A nanobody against an SRPBCC family protein

The binder covered a largely hydrophobic helical surface on an SRPBCC family protein from Proteinivoraceae, along with a neighbouring loop. Leucines, isoleucines and a proline made up much of the patch, with charged and polar residues around its edge.

The target sequence, possibly one domain of the full protein: MPFVETDIIIKGDINEIYPIVKDMESYPKFMDSVKSIKVIERGENSTLTQWKTELKGKPFNWVEKDVFYDEDYKITYELTSGDLKKFEGQWTLTENPEGVKVHLTVDFEFGVPMIASLLNPIAKLIIKQNLDSMLTGIKGEVEK

The starting nanobody (VHH): EVQLVESGGGLVQAGGSLRLSCVASGISLRGHALAWYRQPPGNERDWVATILNKDTEYADSVKGRFTVSRDNAKNTLYLQMNSLEPEDTATYYCWDVDVDIWGQGTLVTVSS

Predicted structure:
């Protein structure tokens, strides 16, 4: 199963940065690939959201469950439905001497094995570029 | 007209090297996801390598022997193939993922 991870260092207070990471409904304002996010349900420490995105001119849409572990500055996420068989991972924020490290992981899977074997390597790089762009967008939002 | 044209294939002895080129015309390769695939005789097309910006990925069978690179000024994708083996014999294709265009292929034959 393909795995992608990336991170960025953001200068600032972790208690100011983490709420920006949590506020996913604002992502379309500063992330080009994210066209809309609509909250369907809100739990005490979770949300169910409809994501509409575009990668390399192609739409990718899903419903995502996010679970917030605020005491650990951690968010886990997984698809409950959508265009991929699996798309799940976590956000973690940690303090270090250079700033706050925002680390993002994805495990993903196509629904058709033959297509997966041909396209996984391409999808890994496209997804990584998108995650890098999302993290850069958050950094820009924090540091403006 | 948008085209990708591969070149640099040929006959080479096992252990040898070749450098394949894929020149684009009618589009810029800058920022595009680009890949090399190969089709061994009588077999299906297999993935070889992918490049997007500075990130690369390689099939396990070629890792450490092949290097994909790009030159945006020359609008060209490259595949450096070292330590070639008879199992590397195939027609090699470049693919621009962003616009979904394939080249016509270049034949590489590795003799034992």
């Amino acid at each position: 199963m393909p795995f992608v991870e990336t991170d960025i260092i953001i200068k600032g207070d972790i208690n100011e940065i983490y709420p920006i990471v949590k506020d996913m409904e604002s992502y379309p304002k500063f992330m080009d690939s994210v066209k809309s996010i609509k909250v369907i349900e809100r739990g005490e420490n979770s949300t169910l959201t409809q994501w509409k995105t575009e990668l390399k001119g192609k739409p990718f849409n899903w419903v995502e469950k996010d679970v917030f572990y605020d005491e650990d500055y951690k968010i886990t996420y997984e698809l409950t439905s959508g265009d991929l068989k699996k798309f799940e991972g976590q956000w973690t924020l940690t303090e270090n001497p250079e700033g706050v490290k925002v680390h993002l992981t994805v495990d993903f899977e196509f629904g058709v094995p033959m297509i997966a074997s041909l396209l996984n390597p391409i999808a890994k790089l496209i997804i990584k570029q998108n995650l890098d762009s999302m993290l850069t967008g958050i950094k820009g939002e924090v540091e403006k | 007209e948008v085209q990708l044209v591969e070149s640099g294939g040929g006959l080479v002895q096992a252990g040898g090297s070749l450098r394949l080129s894929c020149v684009a015309s009618g589009i810029s390769l800058r920022g595009h996801a680009l890949a090399w695939y190969r089709q061994p005789p009588g077999n299906e097309r297999d993935w070889v390598a992918t490049i997007l910006n500075k990130d690369t990925e390689y099939a396990d069978s070629v890792k450490g022997r092949f290097t994909v690179s790009r030159d945006n000024a020359k609008n060209t994708l490259y595949l450096q193939m070292n330590s070639l083996e008879p199992e590397d014999t195939a027609t090699y294709y470049c693919w621009d993922v962003d616009v979904d265009i394939w080249g016509q292929g270049t034949l590489v034959t590795v003799s034992s």

Residues are numbered sequentially along each chain, without an antibody numbering scheme. All structures and binding changes here were computed from predicted interfaces, not measured.

At the start, the binder's framework residues Tyr37 and Trp47 lay against target Leu118, Pro121 and Ile122, while Trp95 and Val97 of CDR3 together covered Leu119 and Ile122. CDR2 ran along the target helix from Ile122 towards Asp132, and binder Gly31 and Asp98 held the target's loop residue Lys56. This design served as the first lead.

1. The variant carrying T50L and L52V was predicted to engage the target far less strongly than the current lead. In CDR2, Thr50 had rested on target Ile122 and Leu125, and Leu52 on Leu125, Ile126 and Gln129. The variant could not be placed reliably on the target. A larger side chain at 50 may have crowded the helix, or a shorter one at 52 may have fallen short of it, but the two effects could not be separated.

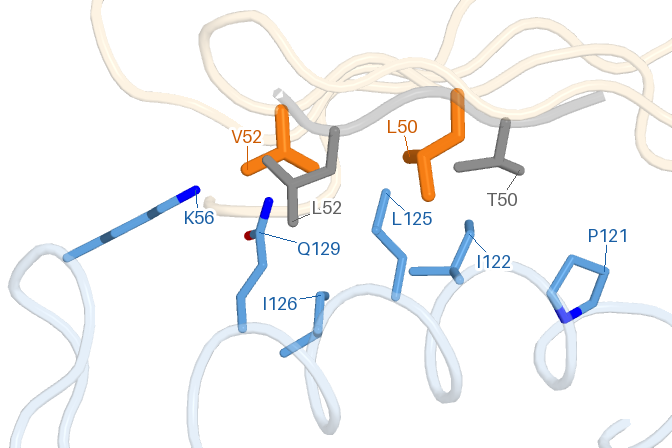
T50L and L52V near target Ile122, Leu125, Ile126 and Gln129, with old side chains gray, new ones orange and target residues blue. Here and below, any dashes link polar atoms that lie close in one sampled model; the text goes by what most predictions agree on, which may be fewer bonds.

2. A35I with W95K appeared to impair predicted binding severely. Ala35 of CDR1 had only grazed target Ile122, whereas Trp95 of CDR3 had covered both Leu119 and Ile122. No dependable arrangement of the complex emerged. Exchanging a broad aromatic ring for a charge on this greasy patch was the likelier cause, although the added bulk at 35 may have contributed.

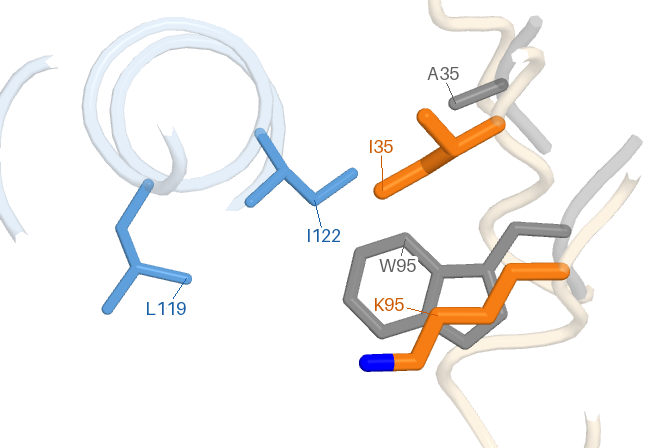
A35I and W95K beside target Leu119 and Ile122.

3. With G31K and T56R, modelled binding weakened. Gly31 in CDR1 had made a backbone hydrogen bond to target Lys56, and the binder's own Thr56, in CDR2, had just brushed Leu125. The new contacts were uncertain. Both replacements brought positive charge towards a lysine-rimmed site, so repulsion was a plausible explanation.

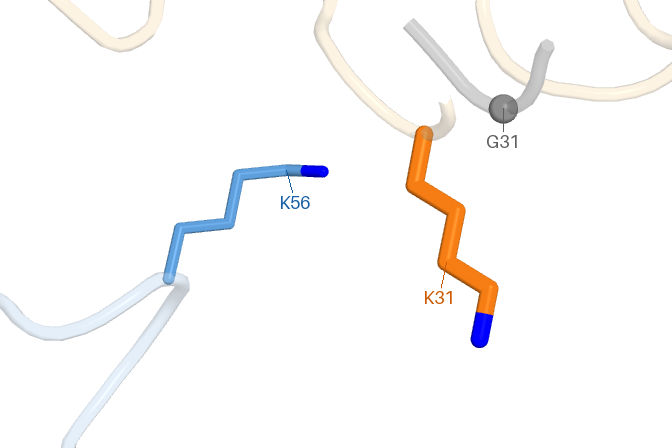
G31K shown with target Lys56.

4. In the calculations, G31R alone appeared to compromise binding. The model no longer settled on a position for the binder, so the hydrogen bond from residue 31 to target Lys56 could not be confirmed. A long, positive side chain here was thus unfavourable even without a second replacement, perhaps because it approached a like charge.

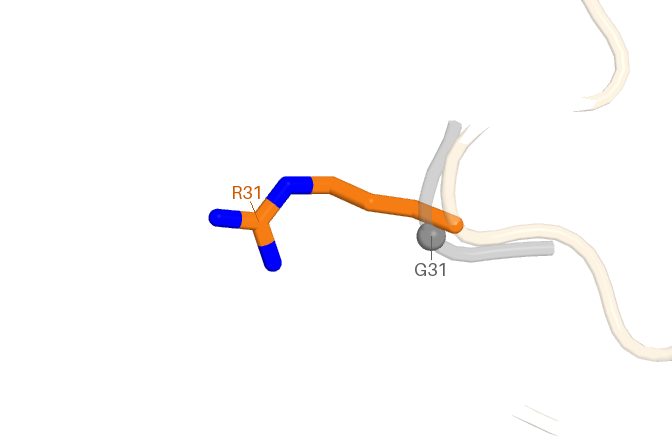
G31R, with no target residue near enough to be drawn.

5. As a result of L52Y, predicted affinity was lost. Leu52 had fitted against target Leu125, Ile126 and Gln129, and the tyrosine variant gave no trustworthy docking. I would infer that the leucine's shape mattered, and that a longer, flat ring tipped with a hydroxyl matched this spot less well.

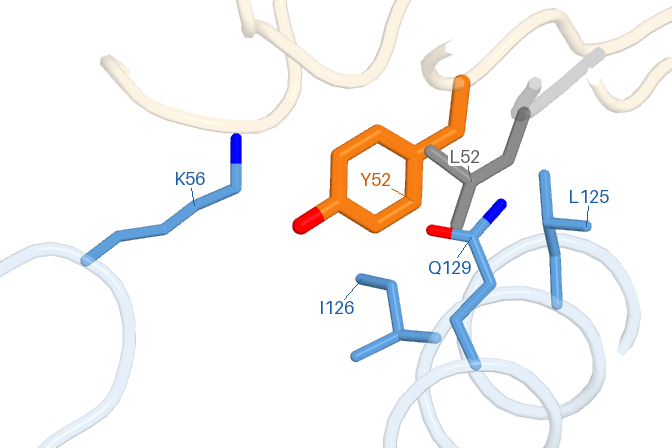
L52Y among target Lys56, Leu125, Ile126 and Gln129.

6. Combining A33Y and L52S led to a predicted drop in affinity. Ala33 in CDR1 and Leu52 had both touched target Ile126, and the variant's placement was unresolved. Serine would give up most of the leucine's hydrophobic surface, while tyrosine would need far more room than alanine. Either could have accounted for the drop.

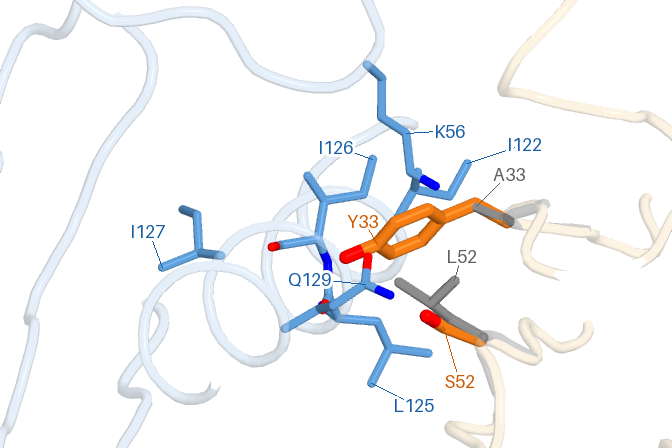
A33Y and L52S near target Ile122, Leu125, Ile126 and Gln129, with the variant laid onto the earlier design's pose.

7. The T50F variant was predicted to bind much less strongly than the current lead. Threonine had sat against target Ile122 and Leu125, but with phenylalanine the model found no convincing fit. This single replacement suggested that, hydrophobic as the neighbours were, there was too little room between CDR2 and the helix for an aromatic ring.

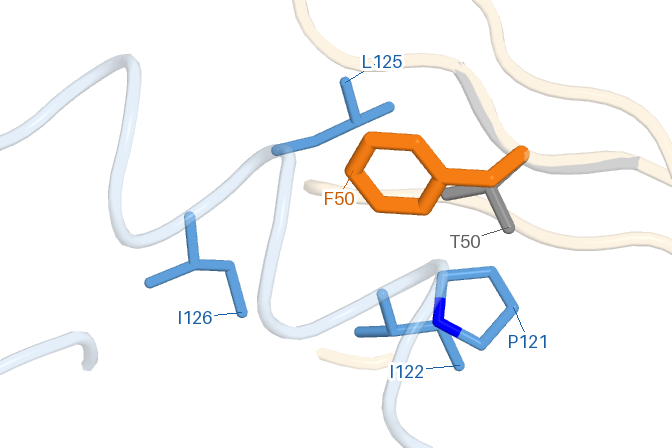
T50F near target Pro121, Ile122, Leu125 and Ile126, with the variant superposed on the earlier design's pose.

8. T50I together with L52F appeared to weaken computed binding sharply. Both native residues had leaned on target Leu125, and no reliable contacts could be assigned to their larger successors. The pair could not be disentangled, but the result agreed with the losses from single aromatic replacements at each position.

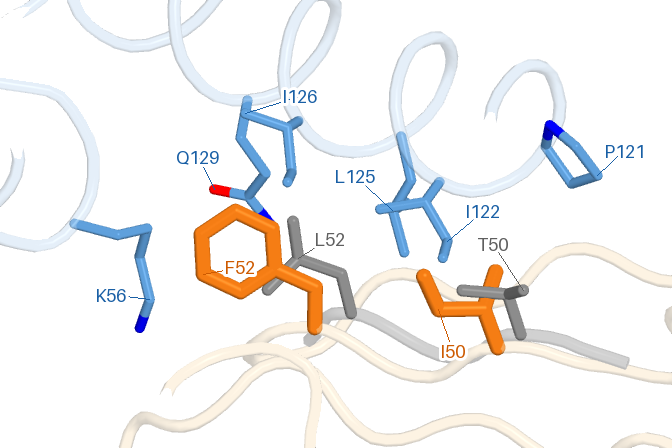
T50I and L52F beside target Pro121, Ile122, Leu125, Ile126 and Gln129.

9. With G31D and D55Y, predicted binding improved. Asp55 in CDR2 had formed a salt bridge with target Lys128 but also sat close to the like charge of Asp132. Tyr55 instead lay across Leu125, Lys128, Gln129 and Asp132, and hydrogen-bonded to the last of these. Asp31 kept the backbone bond to Lys56. Elsewhere, binder Asn53 gained a hydrogen bond to Gln129, and Ala33 lost its packing on Ile126. Broader contact and relief of repulsion at 55 offered the more visible explanation, though an acid near Lys56 may also have helped. Both replacements were carried into the new lead.

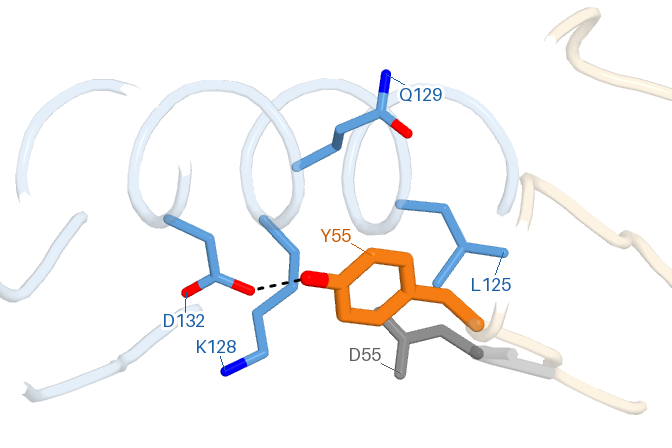
D55Y beside target Leu125, Lys128, Gln129 and Asp132.

10. According to the model, V99A appeared to be neutral. Neither valine nor alanine at this CDR3 position made a persistent contact with the target, so trimming the side chain presumably removed little from the interface. The current lead kept Val99.

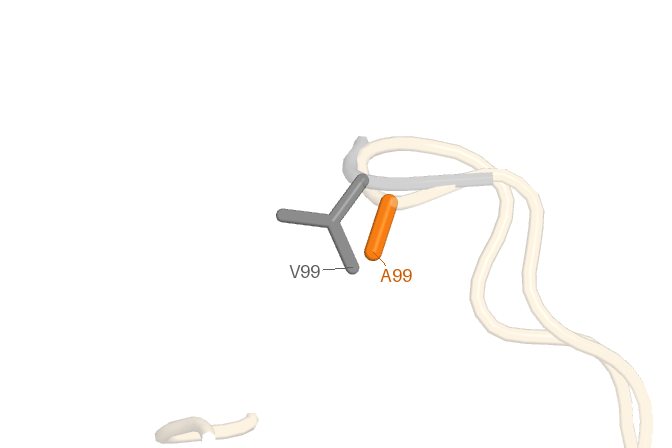
V99A, with no target residue within drawing range.

11. H32E and V99D together cost predicted affinity. Residue 32 in CDR1 only skimmed target Lys56 before and after, and residue 99 still had no stable contact. The changes came nearby, where binder Trp95 shifted from Leu119 to Leu118 and Asp98 stopped packing against Lys56. Two extra acids may have unsettled loops that already carried several, but the direct contacts did not explain the loss.

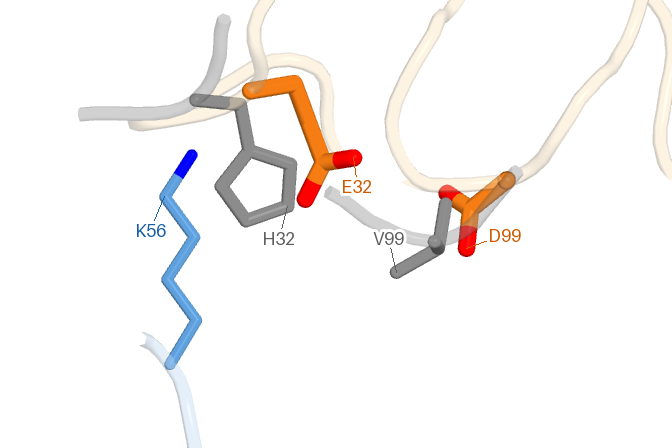
H32E and V99D shown with target Lys56.

12. The variant with Y55K and D98E showed a large predicted loss of affinity. Tyr55 had spanned the helix from target Leu125 to Asp132, and Asp98 in CDR3 had been salt-bridged to Lys56. The binder's position became uncertain. Lysine might have paired with Asp132, but it would also face Lys128 and forfeit the ring's packing. Glutamate preserved the charge at 98 while lengthening its reach, and its share in the loss was unknown.

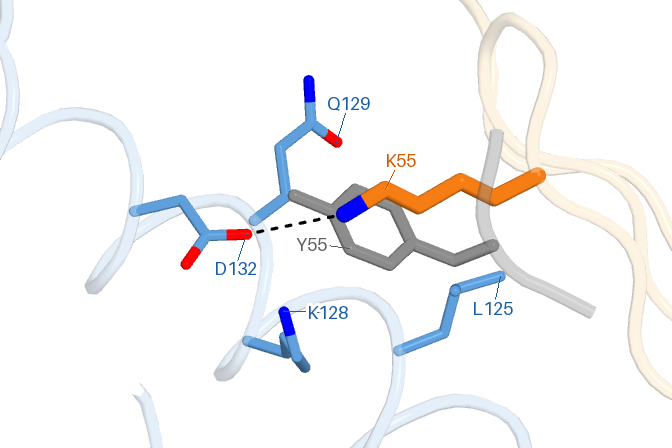
Y55K beside target Leu125, Lys128, Gln129 and Asp132.

13. The variant bearing L29I and T50G was predicted to engage the target more strongly than the current lead. Residue 29 in CDR1 had no lasting target contact in either form. Gly50 gave up the threonine's packing on target Ile122 and Leu125, leaving only a faint touch on the latter, and binder Tyr55 also came off Leu125. The contacts therefore did not account for the gain. Relief of crowding at 50 or a subtle adjustment of CDR1 were both possible. This pair was kept in the next lead.

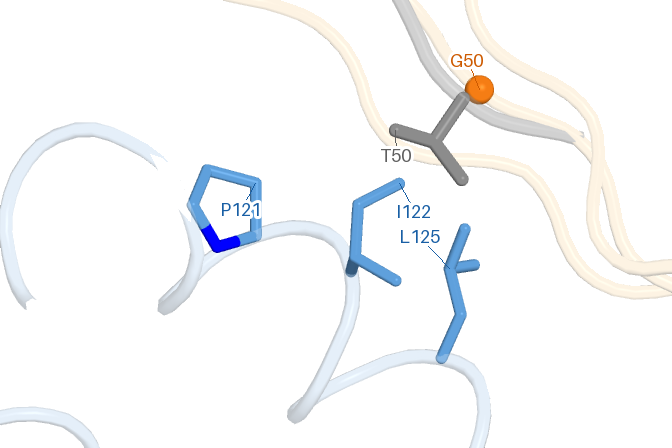
T50G near target Pro121, Ile122 and Leu125.

14. E57F appeared to impair modelled binding greatly. In the current lead, Glu57 of CDR2 formed a salt bridge with target Lys124 and rested on Leu125. With phenylalanine, no credible complex was obtained. A bulky, uncharged ring probably suited this edge of the site, beside a lysine, less well than an acid did.

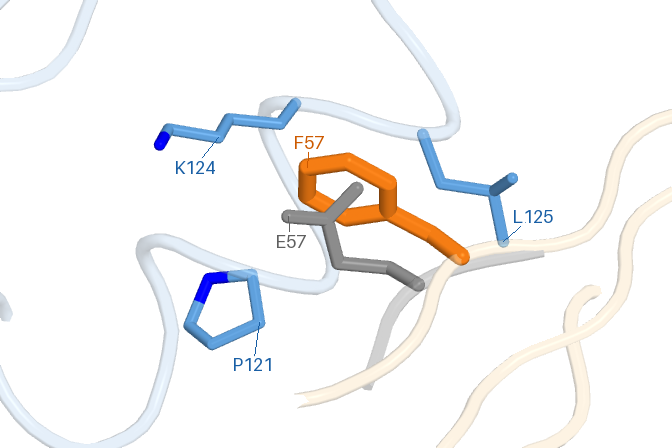
E57F beside target Pro121, Lys124 and Leu125.

15. With T56V, predicted binding held steady. Threonine and valine are similar in shape, and each made only glancing contact with target Leu125. The hydroxyl seemed to contribute little at this CDR2 position, and the current lead retained Thr56.

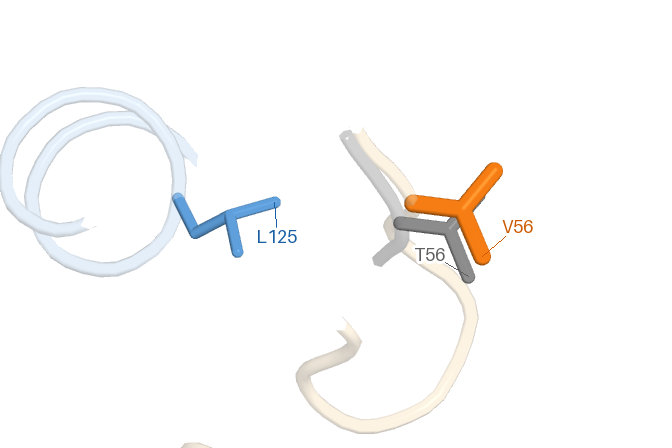
T56V next to target Leu125.

16. In the calculations, H32F with E57R appeared to compromise binding badly. His32 had been at the very margin of target Lys56, while Glu57 had paired with Lys124. The variant's contacts could not be established. Reversing the charge at 57 would turn an attraction into a repulsion, making it the stronger suspect, though H32F was not tested alone.

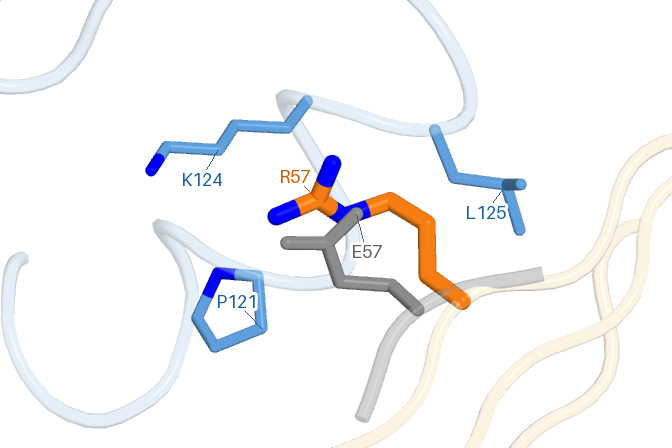
E57R beside target Pro121, Lys124 and Leu125.

17. As a result of A33Q and E57D, predicted affinity was gained. Ala33 had by now only a marginal contact with target Lys56. Gln33 reached the helix, packing on Ile122 and Leu125 and hydrogen-bonding to the backbone of Ile122. Asp57 stayed against Leu125 but lost the salt bridge to Lys124, so that bridge was dispensable in this setting. The slim, flexible glutamine looked like the source of the gain, but the replacements were only tested together, and both passed into the lead.

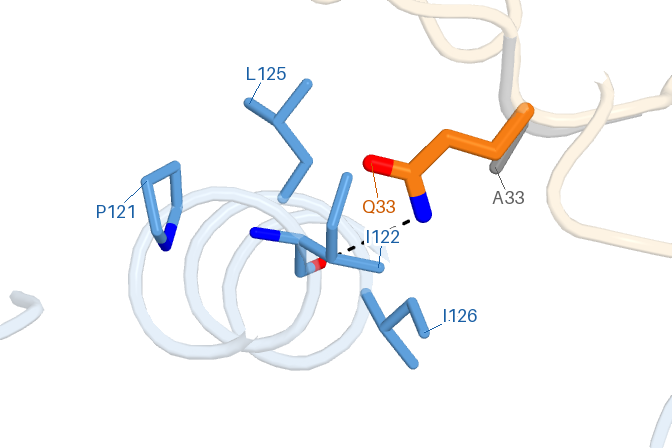
A33Q among target Pro121, Ile122, Leu125 and Ile126.

18. G50N brought a predicted gain in affinity. Where glycine had scarcely reached target Leu125, asparagine packed against Pro121 and Leu125 and hydrogen-bonded to the backbone of Pro121. Binder Tyr55 regained its contact with Leu125, while Asp57 lost its own. Asparagine is close to leucine in size, so its advantage probably lay in a compact amide able to bond to the main chain, which the hydrophobic replacements could not do. G50N was retained.

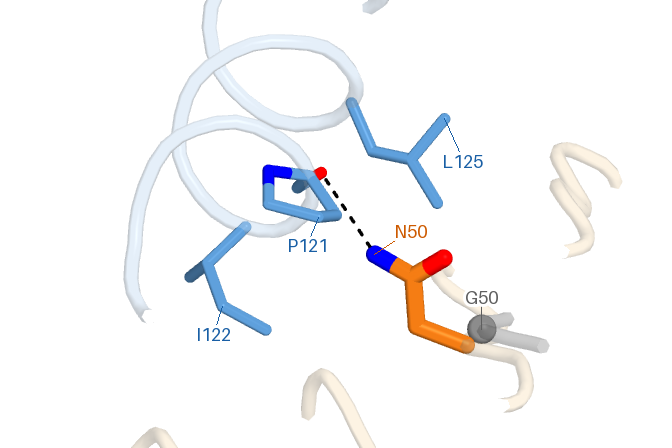
G50N beside target Pro121, Ile122 and Leu125.

The design from variant 18 was the best overall, with a confidently modelled interface and far better predicted binding than the starting nanobody. It differed from the start by L29I, G31D, A33Q, T50N, D55Y and E57D.

Its sequence: EVQLVESGGGLVQAGGSLRLSCVASGISIRDHQLAWYRQPPGNERDWVANILNKYTDYADSVKGRFTVSRDNAKNTLYLQMNSLEPEDTATYYCWDVDVDIWGQGTLVTVSS

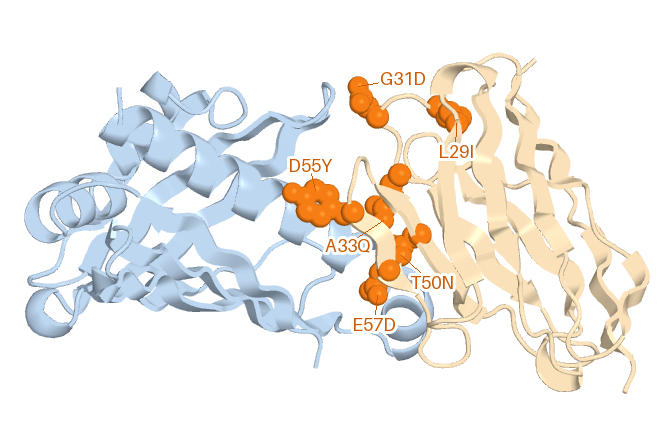
The whole final complex, with the target pale blue, the binder pale orange and the side chains that differ from the start as orange spheres.

For this target, the predictions favoured hydrophobic cover of the helix, secured by well-placed hydrogen bonds. Binder Tyr37, Trp47, Trp95 and Val97 covered the stretch from target Leu118 to Ile122, with Tyr37 also bonding to the Leu118 backbone, although only Trp95 among them was ever replaced. Leucine remained the preferred residue at 52, against Leu125, Ile126 and Gln129. Amides suited positions 50 and 33, where they bonded to the backbones of Pro121 and Ile122. Farther along, Asn53 bonded to Gln129, and tyrosine at 55 combined broad packing with a hydrogen bond to Asp132. Near the target's lysines, the favoured designs carried aspartates at 31, 57 and 98, with Asp98 salt-bridged to Lys56. Binder positions 56 and 99 tolerated modest nonpolar replacements without predicted benefit.

The clearest things to avoid, each tested alone, were aromatic rings at 50, 52 or 57 and arginine at 31. Paired replacements also argued, less directly, against leucine or isoleucine at 50, a shorter side chain at 52, positive charge at 55, 57 or 95, and extra acids at 32 and 99.